The target is immunity protein 50 of a polymorphic toxin system, from Streptomycetaceae.

Target sequence: MNAEKIEYPKLDGFANVYLEDSFVLQVKATPGYLAFDVELVLTPQHPAYHPPAPGEQACYARATIEFPEVRNLVWSGQGTPPAVDASGSKDYGGIDALFWTGSAFHLEGDWGAIDVASALPVIRLLPET

Starting nanobody (VHH), numbered sequentially along the chain: QVKLQESGGGLVQPGGSLRLSCASSVPVSSLEALGWYRQAPGKQRELVAGIYEGGRLYYADSVKGRFTISRDDAKNTVFLQMNSLTTEDTAVYYCNARYLSDDTLRQYWGQGTQVTVSS

The predicted pose of the binder on its target:
């Protein structure tokens, strides 16, 4: 059976985030392991939502997006240099696509494209300091 | 909600065989993915075998040629045939399924069945 792709808002735990407008701060990929450090955009329906801070366009929360139990990982365009904003900070852009293909997850962004065979990804909000 | 119940574990000598079963509360034909995982004491849980889109099969290298995953749609059951067992196969074996329900893809786990390979 060829299932249609299942876009990230339909993945458990992903309904109340907006990945395309989030900022990828780091992509950690090795055999067996994949995680994204992100400044995650939350929608108003998210339990951790707060109104945007002064000077911010959205509600941001630091988070990791972890793909557990990686069986296979293929990263096209790995090592693409990050974009640098006017402040000189590194910016890998957002996650432009995340969907389940029926056997793996497919991700796209300015950092390249990743196909990862894993368990369902998990968003973990980081404690505020 | 998908309920998964494993059975068929037990004590077996090296070189022996076991067949694990996993009963599903929904038609197995309606699941997006099916798999058997195992977890030995002190180790991370690992995928042993899976059935994916188009009937495509996956096996971990450590079990290729010895284990066979299959399904019986009429019985709503997934099987793991384990042959030529060694002590390194000793673990709790878990059934896992991914199911699209109410427009959300979720995964579900059984409670596990113990397999012990010991002389």
């Amino acid at each position: 059976m060829n299932a249609e792709k299942i876009e990230y808002p339909k993945l458990d735990g992903f309904a109340n985030v907006y990945l395309e407008d989030s900022f990828v701060l780091q992509v950690k990929a090795t055999p067996g392991y994949l995680a994204f450090d992100v400044e995650l955009v939350l929608t108003p329906q998210h339990p951790a939502y707060h109104p945007p801070a002064p000077g911010e366009q959205a509600c941001y929360a630091r988070a990791t997006i972890e793909f557990p139990e990686v069986r296979n990982l293929v990263w096209s365009g790995q090592g693409t240099p990050p974009a640098v904003d006017a402040s000189g900070s590194k910016d890998y852009g957002g996650i432009d696509a995340l969907f389940w293909t029926g056997s793996a997850f497919h991700l796209e962004g300015d950092w390249g494209a990743i196909d990862v065979a894993s368990a369902l990804p998990v968003i973990r909000l980081l404690p505020e300091t | 909600q998908v309920k998964l119940q494993e059975s068929g574990g037990g004590l077996v000598q090296p070189g022996g065989s076991l067949r694990l079963s996993c009963a599903s509360s929904v038609p197995v034909s309606s699941l997006e993915a099916l798999g058997w995982y195992r977890q030995a004491p002190g180790k991370q849980r690992e995928l042993v075998a899976g059935i994916y889109e188009g009937g495509r099969l996956y096996y971990a290298d450590s079990v290729k040629g010895r284990f066979t995953i299959s399904r019986d749609d009429a019985k709503n059951t997934v099987f793991l045939q384990m042959n030529s067992l060694t002590t390194e196969d000793t673990a709790v074996y878990y059934c896992n399924a991914r199911y699209l329900s109410d427009d959300t893809l979720r995964q579900y786990w059984g409670q596990g069945t113990q397999v012990t390979v010991s002389s």

All structures and binding effects described here are predicted by computation, and none has been measured in a laboratory.

## Variant 1: position 58

With tyrosine 58 changed to histidine in the binder's CDR2, predicted binding is weaker than for the starting design, which remains the reference. Tyr58 lies against Arg71 on a target strand, whereas the histidine variant cannot be placed reliably on the target. The smaller, more polar ring may be a poorer partner for the arginine's flat, charged tip.

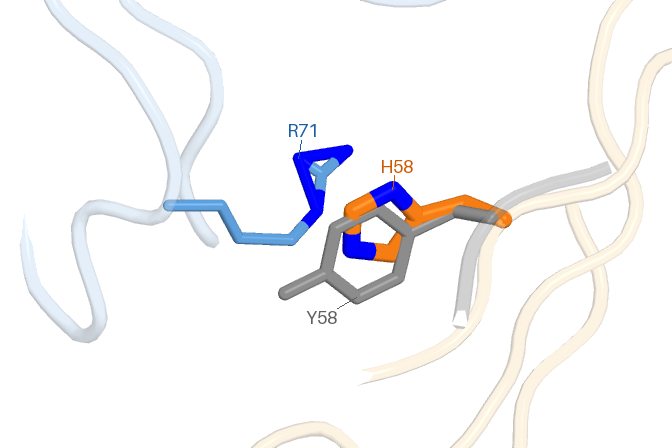
Tyrosine 58 to histidine beside target Arg71, with the old side chain in gray, the new one in orange and target residues in blue. These views use one predicted model apiece and draw its polar contacts as dashes; the text counts only contacts that most of the models share.

## Variant 2: position 56

The predicted effect of arginine 56 to lysine, in CDR2, is favorable for binding. Arg56 forms a hydrogen bond with target Ser103, while lysine keeps the positive charge but only grazes that serine. The hydrogen bond seems dispensable, although the contacts do not explain the gain. This variant becomes the reference.

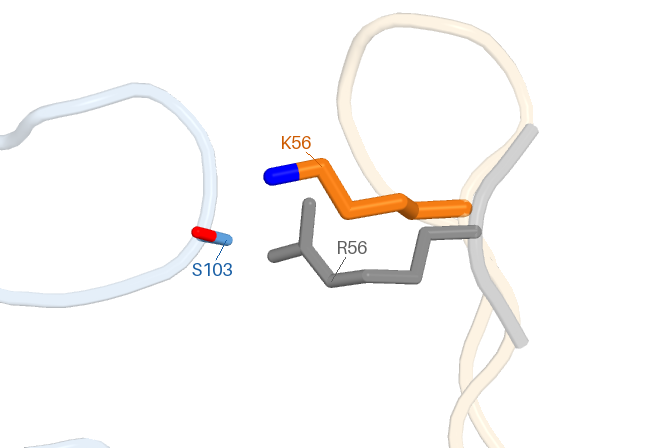
Arginine 56 to lysine near target Ser103.

## Variant 3: position 33

Changing alanine 33 to proline in CDR1 appears, in the prediction, to impair binding severely. Ala33 just reaches target Trp100, and with proline no dependable complex emerges. Proline restricts the backbone and adds bulk, either of which could disturb a closely fitted spot. Alanine stays.

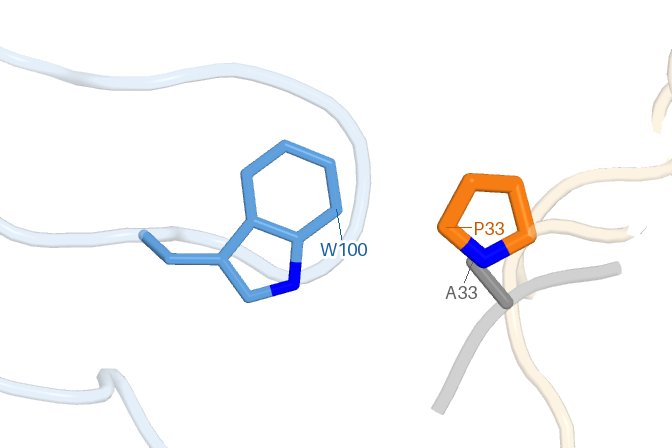
Alanine 33 to proline near target Trp100.

## Variant 4: position 32

Introduce glutamate 32 to aspartate in CDR1 and what you get is a steep decline in predicted binding. Glu32 rests against target Ile6, but the aspartate variant has no well-defined binding position. The shorter side chain holds its negative charge nearer the backbone, which may suit the loop or the hydrophobic isoleucine poorly. The reference is unchanged.

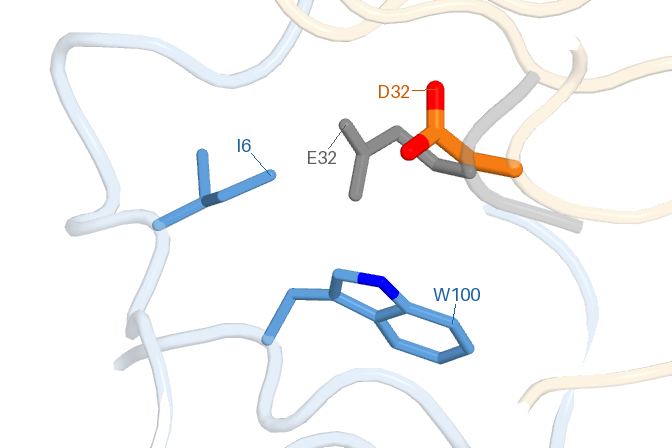
Glutamate 32 to aspartate, with target Ile6 and Trp100.

## Variant 5: position 52

With tyrosine 52 changed to phenylalanine in CDR2, modelled binding is stronger than for the reference. Tyr52 hydrogen-bonds to target Arg71 and lies against that residue, Trp100 and Ser103. Without the hydroxyl, the ring leaves Arg71, keeps the other contacts and also meets target Gly102. This suggests that a nonpolar fit beside the tryptophan is worth more than the hydrogen bond. Phe52 joins Lys56 in the reference.

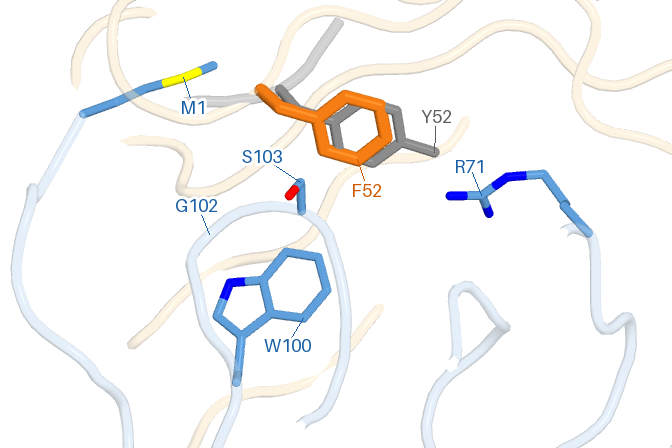
Tyrosine 52 to phenylalanine, with target Arg71, Trp100, Gly102 and Ser103.

## Variant 6: positions 31 and 98

Leucine 31 to phenylalanine in CDR1, together with arginine 98 to serine in CDR3, has a strongly unfavorable predicted effect on binding. Leu31 has no consistent contact with the target. Arg98 lies against target Trp100 and Leu120 and hydrogen-bonds to the backbone of Ser118, though it also sits near the positive charge of target Arg71.

The variant's placement is uncertain. Serine may be too small to cover the hydrophobic residues, or phenylalanine may distort CDR1, and the effects cannot be separated. Neither substitution is kept.

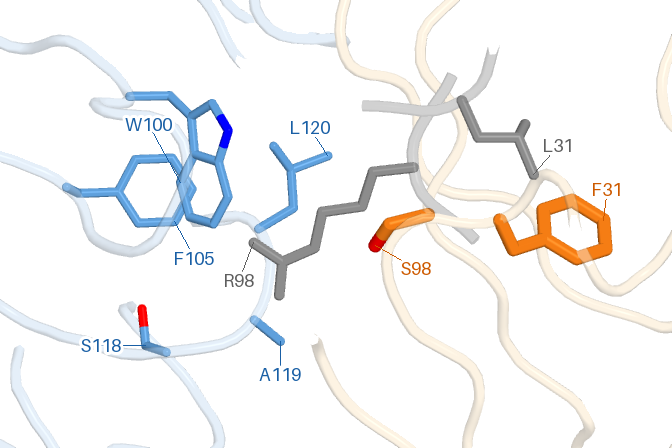
Arginine 98 to serine and leucine 31 to phenylalanine, with target Trp100, Ser118 and Leu120.

## Variant 7: position 104

Threonine 104 to isoleucine, in CDR3, appears to have little effect on computed binding. Thr104 touches target Asp12, and isoleucine keeps that contact while extending to target Lys10. Both side chains branch close to the backbone, which may make them easy to exchange. The added contact brings no clear benefit, and the reference retains threonine.

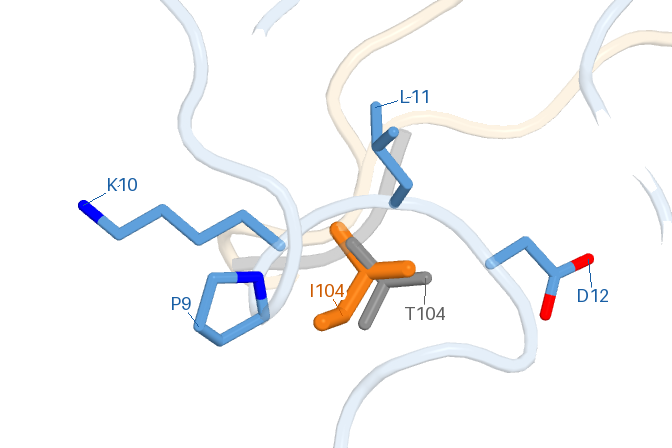
Threonine 104 to isoleucine beside target Lys10 and Asp12.

## Variant 8: position 98

Introduce arginine 98 to isoleucine and the result is an improvement in predicted binding. Isoleucine preserves the contacts with target Trp100 and Leu120, gives up the hydrogen bond to Ser118 and removes the like charge near target Arg71. The likely lesson is that this position needs hydrophobic bulk without positive charge. Serine would also remove the charge, but offers little to cover those residues. Ile98 is carried into the reference.

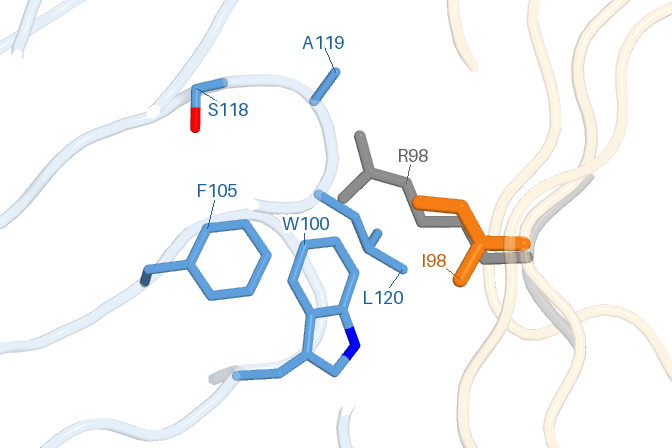
Arginine 98 to isoleucine, with target Trp100, Ser118 and Leu120.

## Variant 9: positions 32 and 104

With glutamate 32 changed to aspartate and threonine 104 to serine, predicted binding is far weaker than for the reference. Glu32 now only brushes target Ile6 and Gly102, and Thr104 lies against target Asp12. The variant yields no trustworthy arrangement of the two proteins. Aspartate was damaging by itself in variant 4 and is the likelier cause, but serine's contribution is unknown. Both are set aside.

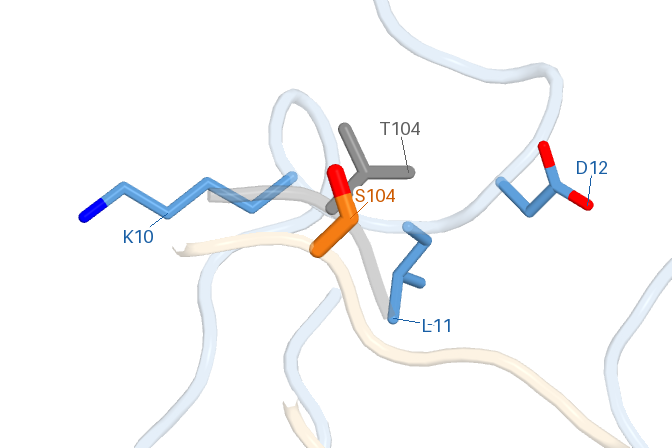
Threonine 104 to serine, with target Lys10, Leu11 and Asp12.

## Variant 10: position 105

For leucine 105 to tyrosine in CDR3, the computed effect on binding is highly unfavorable. Leu105 nestles among target Ile6, Leu11 and Trp100, while its backbone hydrogen-bonds to the backbones of target Lys10 and Asp12. With tyrosine, the binder's position becomes uncertain. A long, rigid ring with a polar tip probably fits this hydrophobic pocket badly and could pull the paired backbones apart. Leucine stays.

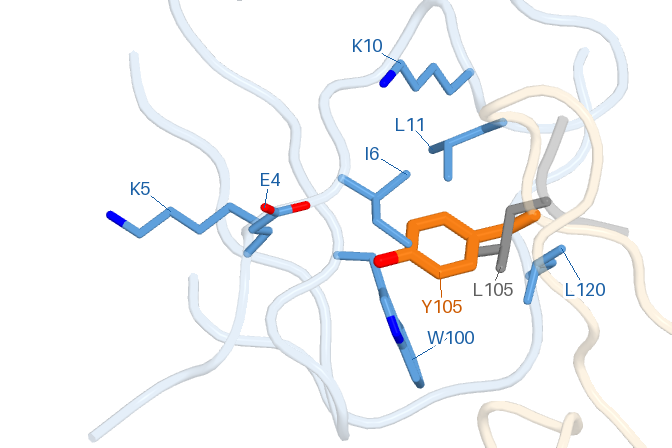
Leucine 105 to tyrosine, laid onto the earlier design's pose, with target Ile6, Lys10, Leu11 and Trp100.

## Variant 11: position 33

Alanine 33 to tryptophan appears to impair predicted binding greatly. The slight contact between Ala33 and target Trp100 might suggest space to fill, yet the large ring leaves the complex without a reliable model. Taken with the proline result, this points to little spare room. The reference keeps alanine.

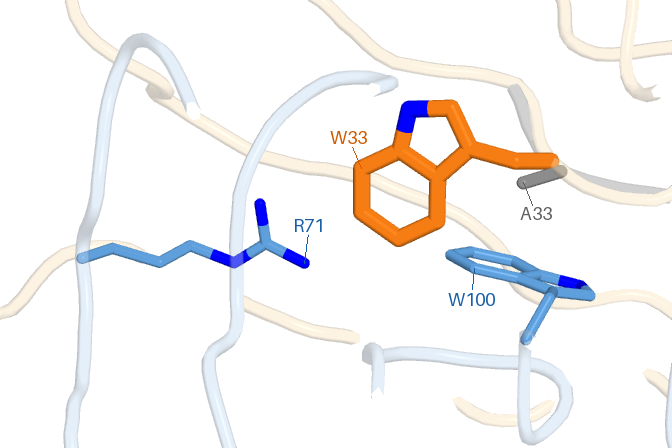
Alanine 33 to tryptophan, laid onto the earlier design's pose, with target Arg71 and Trp100.

## Variant 12: position 53

Introduce glutamate 53 to histidine in CDR2 and there is no appreciable shift in modelled binding. Glu53 lies against target Ala3 and Gly102 and hydrogen-bonds to the Ala3 backbone. Histidine touches the same residues but trades that bond for one between its own backbone and that of Gly102. The negative charge therefore seems unnecessary, but with nothing gained, glutamate is retained.

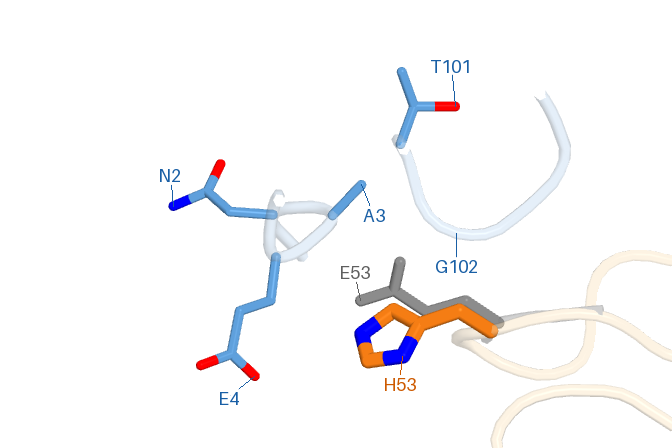
Glutamate 53 to histidine, with target Ala3 and Gly102.

## Variant 13: position 104

With threonine 104 changed to isoleucine, this time in the presence of Ile98, predicted binding is about the same as for the reference. As in variant 7, the contact with target Asp12 persists and one with target Lys10 is added. These charged neighbors probably offer little reward for extra hydrophobic surface. The reference is unchanged.

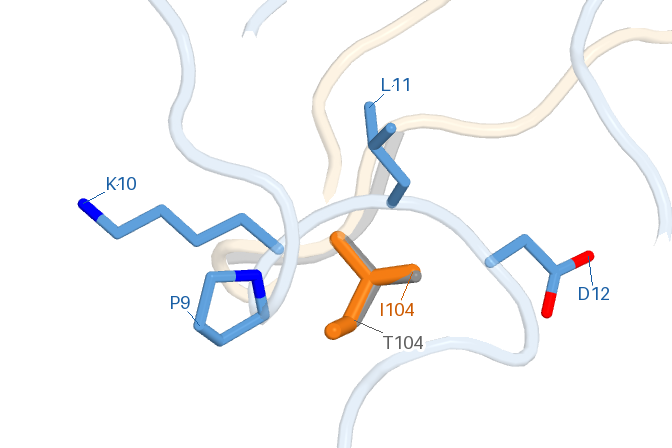
Threonine 104 to isoleucine, with target Pro9, Lys10, Leu11 and Asp12.

## Variant 14: positions 33 and 100

Alanine 33 to threonine, combined with leucine 100 to valine in CDR3, is predicted to be very unfavorable for binding. Threonine presses more closely on target Trp100 than alanine does, while valine, like the leucine it replaces, only skims target Ile6.

The interface also shifts elsewhere. Binder Phe52 leaves target Trp100 and Ser103 for Arg71, binder Glu53 gains contact and a hydrogen bond with Ser103, and the salt bridge from framework Arg45 to target Glu69 is lost. Crowding at position 33 would agree with the earlier results there, although valine may share the blame. Neither substitution is carried forward.

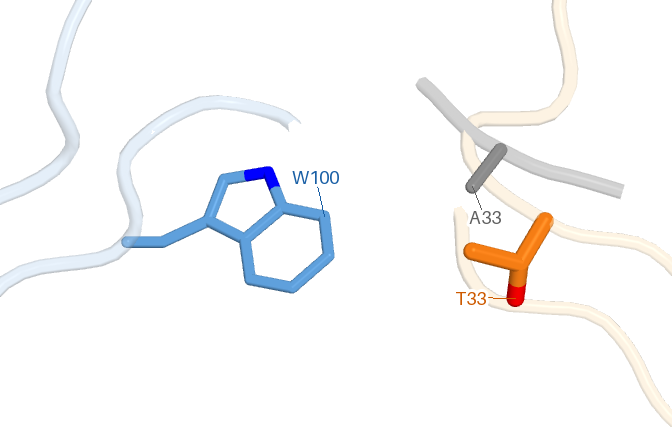
Alanine 33 to threonine beside target Trp100.

## Variant 15: position 105

Leucine 105 to lysine appears to impair computed binding sharply. Where leucine fits among target Ile6, Leu11 and Trp100, lysine would bring a charge into nonpolar surroundings, and the variant has no convincing bound orientation. Together with the tyrosine result, this suggests that the pocket prefers a compact, wholly hydrophobic side chain. Leucine remains in the reference.

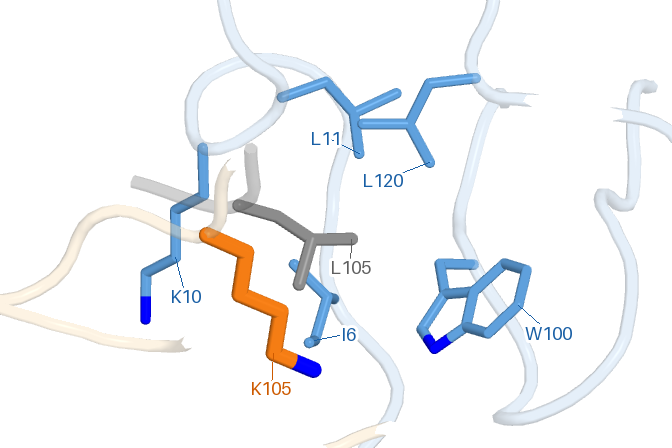
Leucine 105 to lysine, laid onto the earlier design's pose, with target Ile6, Leu11 and Trp100.

## Variant 16: positions 32 and 104

Introduce glutamate 32 to asparagine along with threonine 104 to isoleucine, and predicted binding improves. Asn32 brushes target Ile6 and Gly102 much as glutamate does, and Ile104 again adds target Lys10 to its Asp12 contact. Binder Glu53 exchanges its hydrogen bond to the target's Ala3 backbone for one to Trp100.

Isoleucine alone was neutral on this same reference, so the gain probably comes from asparagine or from the pairing. Asparagine is about the size of aspartate, which suggests that aspartate's problem is a charge held close to the backbone, more than shortness itself. Both substitutions enter the reference.

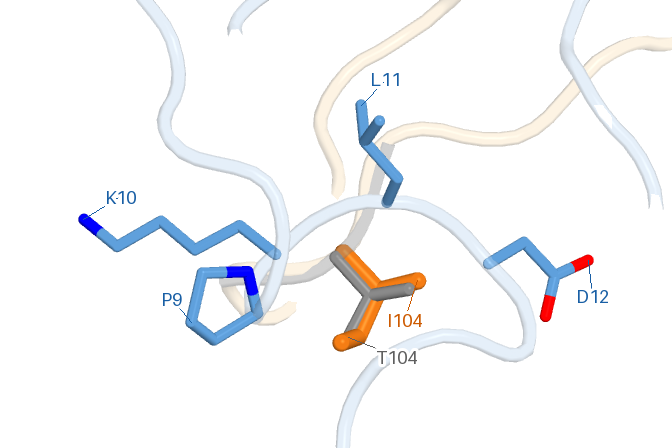
Threonine 104 to isoleucine next to target Lys10 and Asp12.

## What the predictions favor

The best design overall is variant 16, which carries Asn32, Phe52, Lys56, Ile98 and Ile104. It is predicted to bind far better than the starting design, with a confidently modelled interface.

Its sequence: QVKLQESGGGLVQPGGSLRLSCASSVPVSSLNALGWYRQAPGKQRELVAGIFEGGKLYYADSVKGRFTISRDDAKNTVFLQMNSLTTEDTAVYYCNAIYLSDDILRQYWGQGTQVTVSS

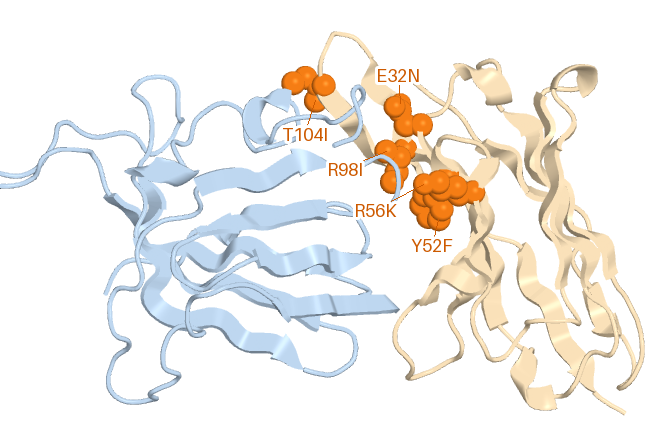
The whole final complex, with the target in pale blue, the binder in pale orange and the side chains that differ from the start as orange spheres.

The predictions favor nonpolar coverage of target Trp100 and its hydrophobic neighbors. Binder position 52 does best with a plain aromatic ring, and position 98 with an uncharged aliphatic side chain reaching target Leu120. Leucine suits position 105, where it meets target Ile6, Leu11 and Trp100 and pairs its backbone with Lys10 and Asp12. Tyrosine is preferred over histidine at position 58, against target Arg71.

Around this center, modelled salt bridges join binder Arg45 to target Glu69, binder Asp103 to target Lys10, and binder Arg106 to target Asp12. These binder residues were never substituted, so their individual value is untested. Positions 53 and 104 tolerate some variation, lysine is favored over arginine at 56, and neutral asparagine is favored at 32, at least alongside Ile104.

The predictions argue against anything larger than alanine at binder position 33, aspartate at 32, a positive charge at 98, and tyrosine or lysine at 105. An existing hydrogen bond is not enough reason to keep a residue, since the favored substitutions at 52, 56 and 98 each give one up.